Biochemist: The target is a HIT domain-containing protein from Sar, with this sequence: MLGAGVRDTDPPTLFDKIISGEIPAAIVKQDDKMMAFKDINPAGPAHVLIIPKDRNGLTRLGKASVEHKEILGHLMVTAAEISNDKSLGFGDGARIVVNDGPDGGQEVMHLHVHVIGGRAMQWPPG

The starting binder is an antibody Fv, its VH and VL each numbered sequentially: VH: EVQLVESGGGLVQPGGSLRLSCAASGFTFEDDSMVWVRQAPGKGLEWVAFIGPDGELKYYADTMKGRFTISRDNSKNTLYLQMNSLRAEDTAVYYCTRKPLFGPPTNVWGQGTLVTVSS VL: DIQMTQSPSSLSASVGDRVTITCSASSSVFEIYWYQQKPGKSPKPWIYRTDNLESGVPSRFSGSGSGTDFTLTISSLQPEDFATYYCQHRDRHRWTFGQGTKVEIK

In silico complex, binder last:
Amino acid sequence: MLGAGVRDTDPPTLFDKIISGEIPAAIVKQDDKMMAFKDINPAGPAHVLIIPKDRNGLTRLGKASVEHKEILGHLMVTAAEISNDKSLGFGDGARIVVNDGPDGGQEVMHLHVHVIGGRAMQWPPG
Amino acid sequence: EVQLVESGGGLVQPGGSLRLSCAASGFTFEDDSMVWVRQAPGKGLEWVAFIGPDGELKYYADTMKGRFTISRDNSKNTLYLQMNSLRAEDTAVYYCTRKPLFGPPTNVWGQGTLVTVSS
Amino acid sequence: DIQMTQSPSSLSASVGDRVTITCSASSSVFEIYWYQQKPGKSPKPWIYRTDNLESGVPSRFSGSGSGTDFTLTISSLQPEDFATYYCQHRDRHRWTFGQGTKVEIK
């Protein structure tokens, strides 16, 4: 099929090094499609990042297309599971954030979902 | 051993320009965000600017906005600060430091480079 | 923007004294950092994430606090602790420093 297997030609990111184990991370959950690990610069008492193991062109959320529905859904279900995990400091809700591109403050060009909680979240975000 | 070495400081007249460099070694430079911090003589620490790992995301303190440009060259493991329209109040020692995104922090500051803005 | 205010600006104390430096944020923050700086030297990271000592920092140092009020404590002041101490808050991309507290040994 055109483009499917060659869509992601961007250089590896820090998150690829975490997936491979080259850089250690505090992994809280993973499967064959995603990895969830603690943010080392937390924005709250509980802060977890969820990433796809295969970036598949998802340098940022703005690159998503219909082919990404399944992985994006999986990431959101994973966020729900994490936000209910009292052992991680969640359970009373969380703010789920995707920073998209420069205006969103995205530092790593590898789609990642933040789950932030363990405290009341303020409005506006940011 | 993680090392950061600032250079490019010197004496410059008001309105002039100067480019600072920060040479990095002992870590994977392209994995980290980088920061400039300055300290005027006898004064405290003041954050100047931030740059993300790929050089795209940049933030500046309000007083430097429009006059200073942070940049990086990952192929040379070097961070830069281009300073234009310099003023007497920009006189300071300028430090670079890293902001690791993940992994154990190797929290190192450079030795600093002095910028003196005087007639 | 969050302002960090340290108290006192300076202090003198004797070897063996317990010394407490405070850092107050203008609004609630999750965690702060501390640095030690000796004259003519660059700042050294000292305490990270409020209460974790950096490698090589003597156990007489401790950090504590939450919300708007944080402290650095030296349980038994030693001559080598003469320095200026800075607190810092980190927004994800922006850093804010306290004005510093100079500790002098009598």

Where does it sit?

Structural biologist: Mostly on two loops, D39 to P45 and G105 to M109, and on helical L14 and K17. Residues without a VH or VL label are the target's. Nothing here is measured: the structures and all effects on binding are a model's predictions. Each variant is compared with the template, the best design so far.

Biochemist: Does VH F50W, in CDR-H2, leave binding unchanged?

Structural biologist: No, predicted binding drops steeply. VH F50 packs against E107, and with tryptophan the complex cannot be placed reliably. The larger ring may not fit there.

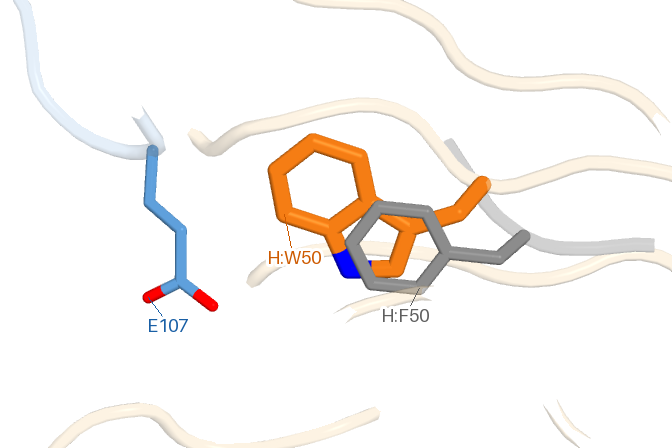
VH F50W beside E107, with the old side chain gray, the new one orange and target residues blue. Dashes in these pictures mark polar contacts in a single prediction; the text goes by what most predictions agree on, which may be fewer bonds.

Biochemist: Do VH D31G and L101V, with VL Y33Q and R92F, favour binding or disfavour it?

Structural biologist: They strongly disfavour it in the model, leaving no trustworthy arrangement. The template has salt bridges from VH D31 to K17 and VL R92 to D39, while VH L101 rests on L14 and E107, and VL Y33 grazes N41. Removing both charges is a plausible cause, though no mutation is isolated.

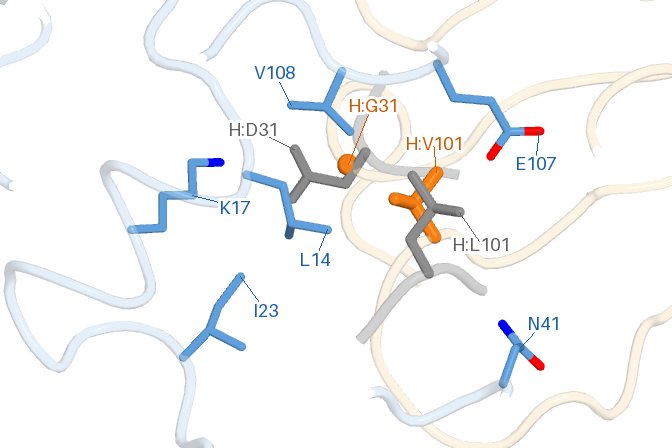
VH L101V and D31G, with L14, K17 and E107.

Biochemist: How do VH Y59N, L101W and F102L, with VL F30L, look for binding?

Structural biologist: Poor; computed binding deteriorates. VH W101 adds F15 and V108 to its contacts, and VL L30 adds A43. But VH L102 trades F37, I40 and L49 for I23, VH N59 loses a faint touch on P102 and G105, and VL H93 loses its hydrogen bond to E107. The added packing apparently cannot compensate.

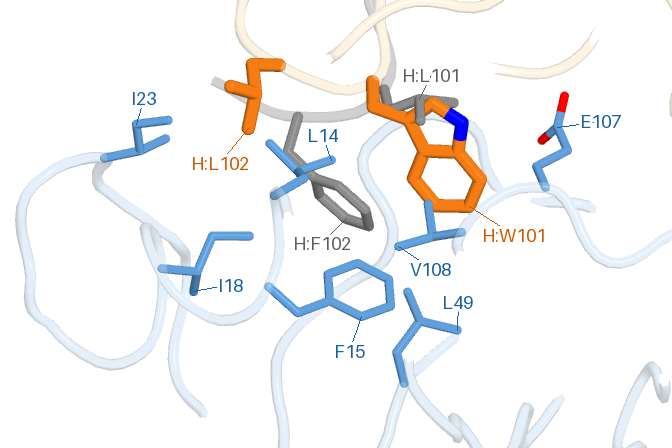
VH F102L and L101W near L14, F15, I18 and I23.

Biochemist: Tell me what VH Y59R does to affinity for the target.

Structural biologist: It raises predicted affinity. Where tyrosine only brushes P102 and G105, arginine hydrogen-bonds to the P102 backbone. Its long reach and hydrogen-bond donors seem well suited to a backbone carbonyl. This becomes the template.

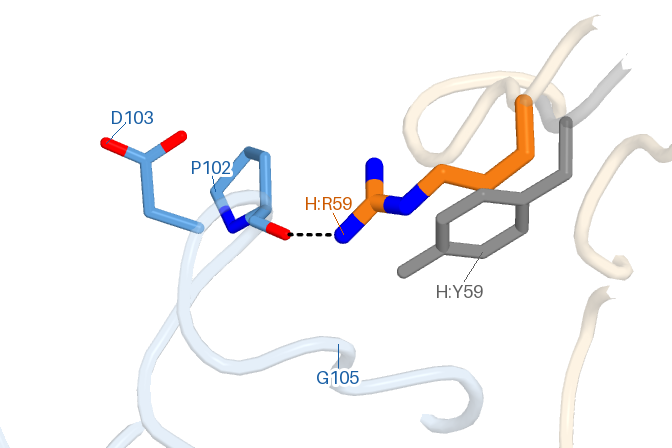
VH Y59R with P102, D103 and G105.

Biochemist: Give a verdict on VH S33E with D54Y: tighter, looser, or the same binding?

Structural biologist: Much looser, by prediction, with no dependable placement. VH S33 hydrogen-bonds to E107, so glutamate there would probably put like charges together. VH D54 only skims M109, but the tyrosine's bulk could also contribute.

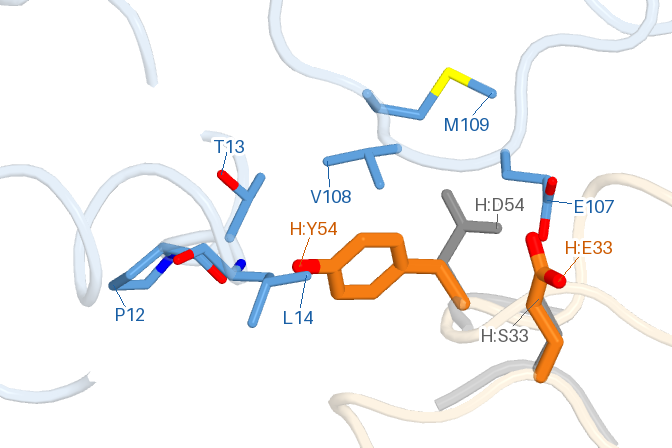
VH D54Y and S33E laid onto the earlier design's pose, near E107 and M109.

Biochemist: Should VH D54S with K99R be considered a downgrade from the template?

Structural biologist: No, a predicted upgrade, and both are carried forward. VH R99, in CDR-H3, keeps lysine's salt bridge to E107. VH S54 still just skims M109, while VH E56 now packs against it. Arginine's broad charged tip may suit the carboxylate better, but either mutation could be responsible.

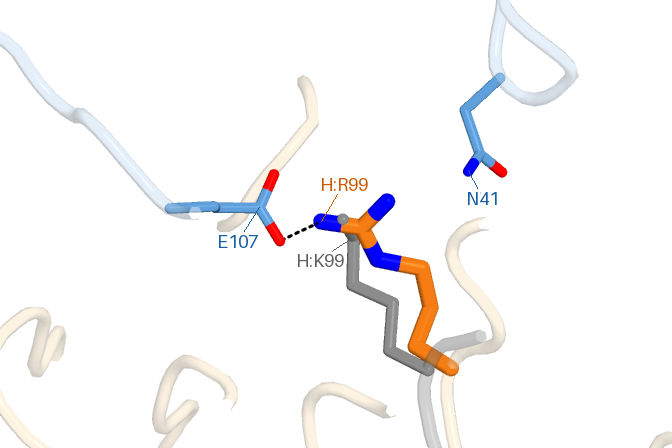
VH K99R with N41 and E107.

Biochemist: Do VH F102W and G103L, with VL S28G and R49M, leave binding unchanged?

Structural biologist: Yes, about unchanged in the model, so the template stays. VH W102 exchanges I18 and F37 for I23, and VH L103, like glycine, hardly meets I40. VL G28 loses a faint contact with Q122, and VL M49 gives up packing and a backbone hydrogen bond at I40 to rest on P42. Gains and losses may cancel.

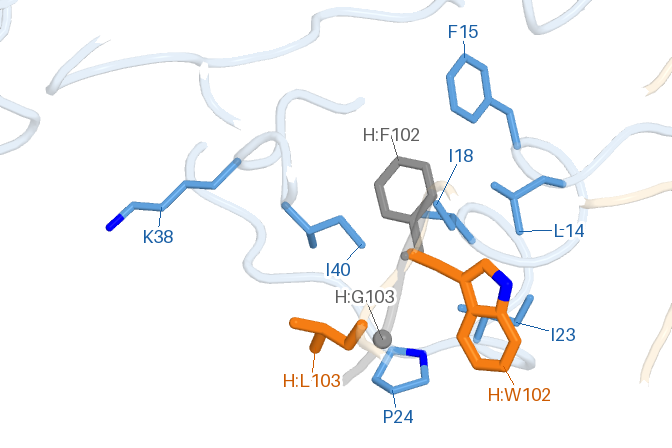
VH F102W and G103L near L14, I23 and I40.

Biochemist: Does VH R99N favour binding or disfavour it?

Structural biologist: It disfavours predicted binding. Short, neutral asparagine loses the E107 salt bridge and holds no stable contact, and VL F30 slips off P42. VH L101 gains packing on E107 and a backbone hydrogen bond to N41, apparently too little to replace the charge pair.

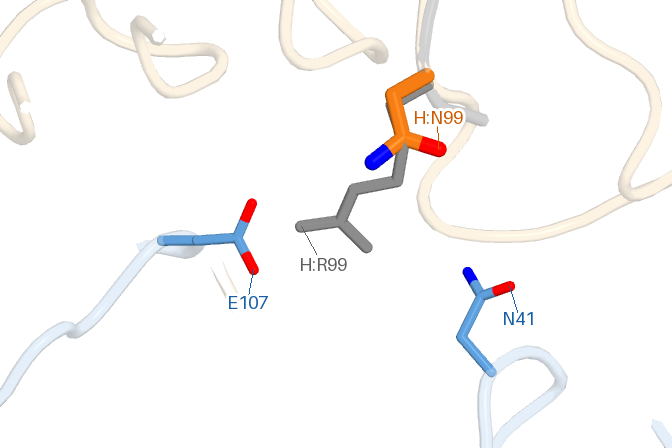
VH R99N with N41 and E107.

Biochemist: How does VH F102S look for binding?

Structural biologist: Promising: modelled binding improves, making this the template. Phenylalanine lies against L14, I18, F37 and I40, whereas serine keeps only L14. The contacts don't explain why shedding that hydrophobic packing helps.

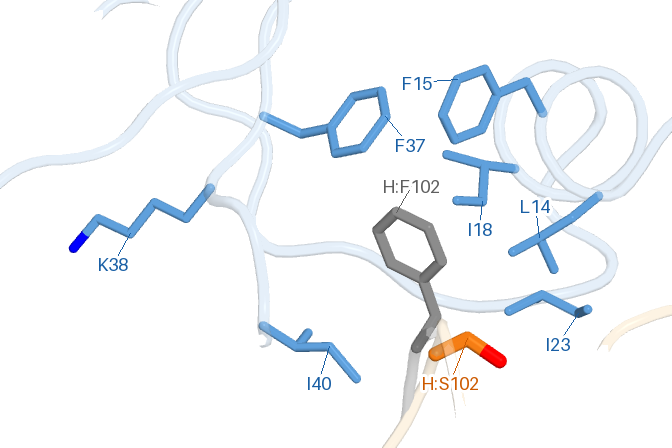
VH F102S with L14, I18, F37 and I40.

Biochemist: What do VH D31E, R99Y and L101V, with VL F30L, do to affinity?

Structural biologist: They lower predicted affinity sharply. VH E31 keeps the K17 salt bridge, VH V101 firms up light contacts with L14 and V108, and VL L30 drops A43. VH Y99 cannot form the E107 salt bridge, and VL H93 loses its hydrogen bond there too. I suspect the weakened hold on E107, as with asparagine at VH 99.

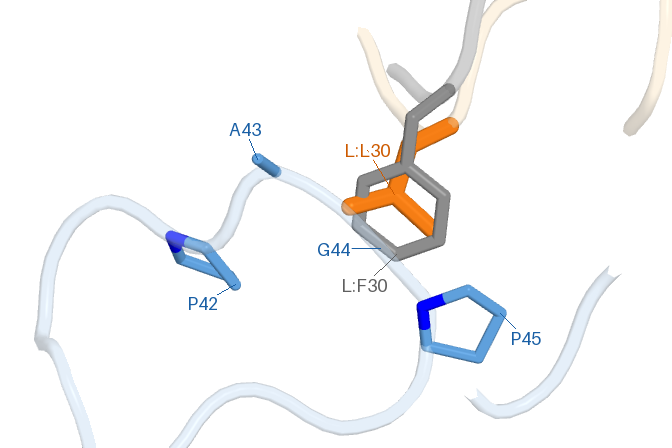
VL F30L with P42, A43, G44 and P45.

Biochemist: Your verdict on VH T106S: tighter, looser, or the same?

Structural biologist: About the same, as computed. Neither side chain keeps contact with the target, so losing a methyl group probably matters little. VH L57 picks up Q106, but the template stays.

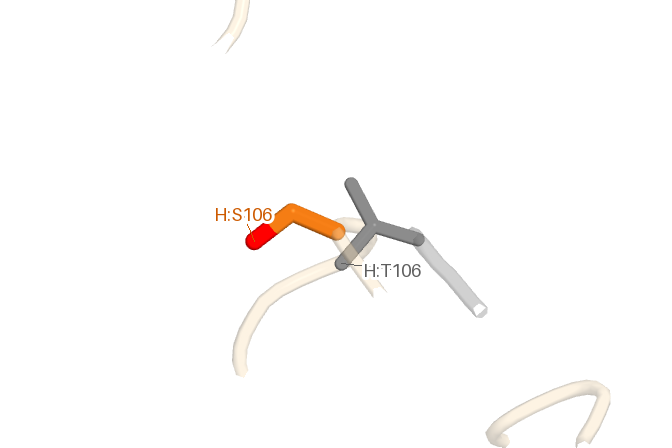
VH T106S, with no target residue close enough to be drawn.

Biochemist: Is VH L57K with R59K a downgrade?

Structural biologist: Yes, a large predicted downgrade, with the complex left uncertain. VH L57 covers P102, G105 and E107, and VH R59 bonds to the P102 backbone. Lysine may replace neither leucine's branched, nonpolar surface nor arginine's bonding geometry, though their effects cannot be separated.

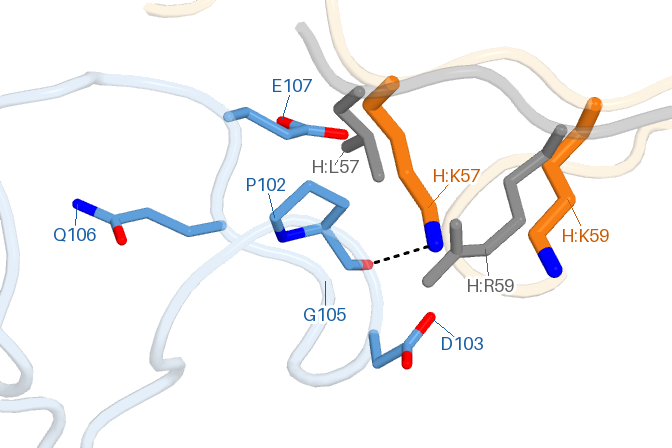
VH L57K and R59K near P102, G105 and E107.

Biochemist: Does VH P53Y with VL H93R leave binding unchanged?

Structural biologist: No, modelled binding falls a long way. VH Y53 leaves proline's contact with E107 for L14 and V108, and VH S102 loses L14. VL R93 replaces histidine's packing and E107 hydrogen bond with a salt bridge to E107 and a bond to the G105 backbone. That sounds attractive, but two larger side chains may crowd this region.

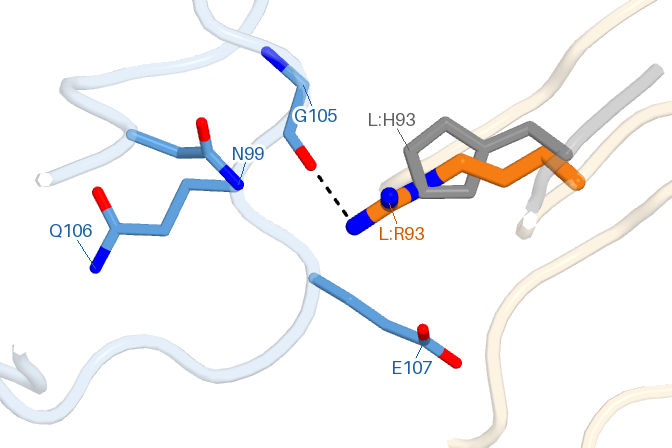
VL H93R with G105, Q106 and E107.

Biochemist: Do VH T106S and VL E31V, R49M and R90T favour binding or disfavour it?

Structural biologist: They favour it in the prediction, and all four enter the template. VL V31 loses glutamate's faint touch on P42, VL M49 packs on P42 as arginine does by now, and VH 106 and VL 90 stay clear of the target. Elsewhere, VH E30 gains a salt bridge to K17. Since VH T106S alone is neutral, the VL mutations probably contribute, perhaps indirectly.

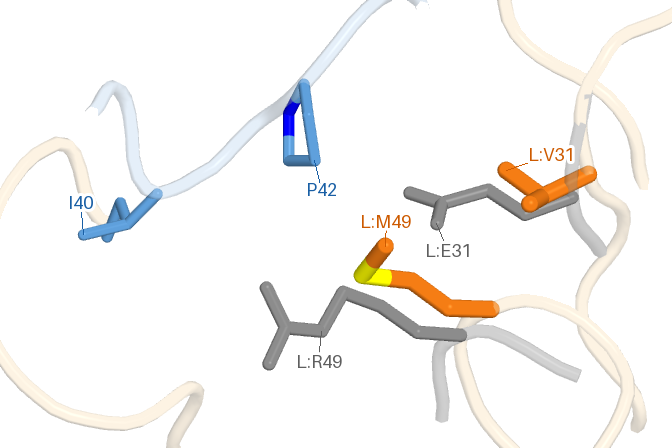
VL R49M and E31V near I40 and P42.

Biochemist: How does VH D31N look for binding?

Structural biologist: Unremarkable, with predicted binding about unchanged, so it is not kept. Asparagine still packs on L14 and meets K17 with a hydrogen bond instead of a salt bridge. Neighbouring VH E30 may supply enough negative charge.

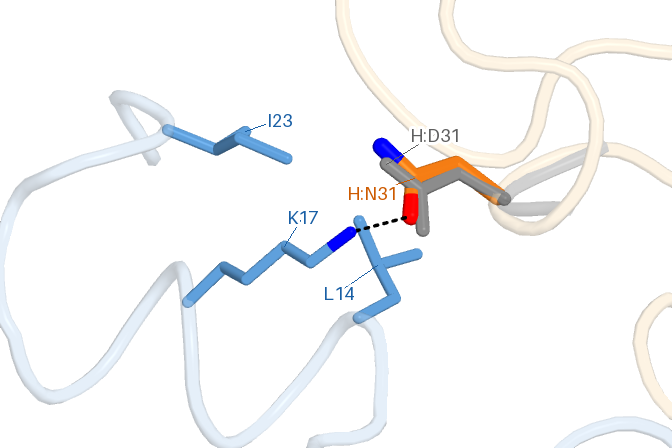
VH D31N with L14 and K17.

Biochemist: Which design is best overall?

Structural biologist: The one carrying VH D54S, Y59R, K99R, F102S and T106S, with VL E31V, R49M and R90T. It is predicted to bind far better than the start, with a confidently modelled interface: VH: EVQLVESGGGLVQPGGSLRLSCAASGFTFEDDSMVWVRQAPGKGLEWVAFIGPSGELKRYADTMKGRFTISRDNSKNTLYLQMNSLRAEDTAVYYCTRRPLSGPPSNVWGQGTLVTVSS VL: DIQMTQSPSSLSASVGDRVTITCSASSSVFVIYWYQQKPGKSPKPWIYMTDNLESGVPSRFSGSGSGTDFTLTISSLQPEDFATYYCQHTDRHRWTFGQGTKVEIK

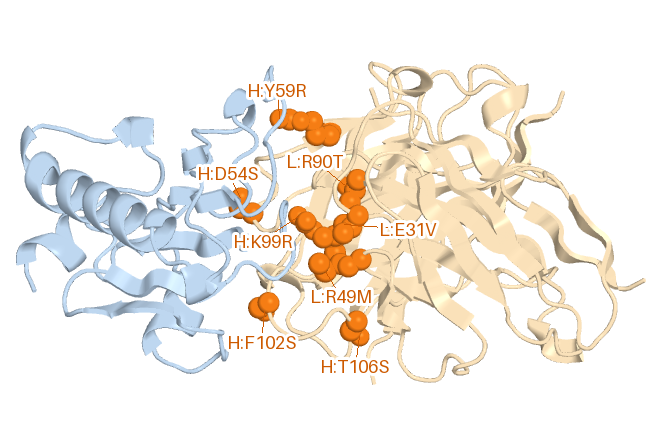
The final complex, with the target pale blue, the binder pale orange and side chains that differ from the start as orange spheres.

Biochemist: So what does this target want from a binder?

Structural biologist: Above all, the predictions favour a close-fitting surround for E107: a positive side chain at VH 99, hydrogen bonds from VH S33 and VL H93, and packing from VH F50, P53 and L57. VL R92 pairs with both E107 and D39. They also favour arginine at VH 59 for the P102 backbone, and small serine over phenylalanine at VH 102, beside L14. The best design covers P42 to P45 with aromatic VL F30 and meets K17 with acidic VH E30 and D31, although a neutral amide serves at VH 31.

The predictions argue against tryptophan at VH 50 and losing the charge at VH 99. Less certainly, since these mutations come in groups, avoid an acid at VH 33, lysines at VH 57 and 59, and extra bulk at VH 53 and VL 93.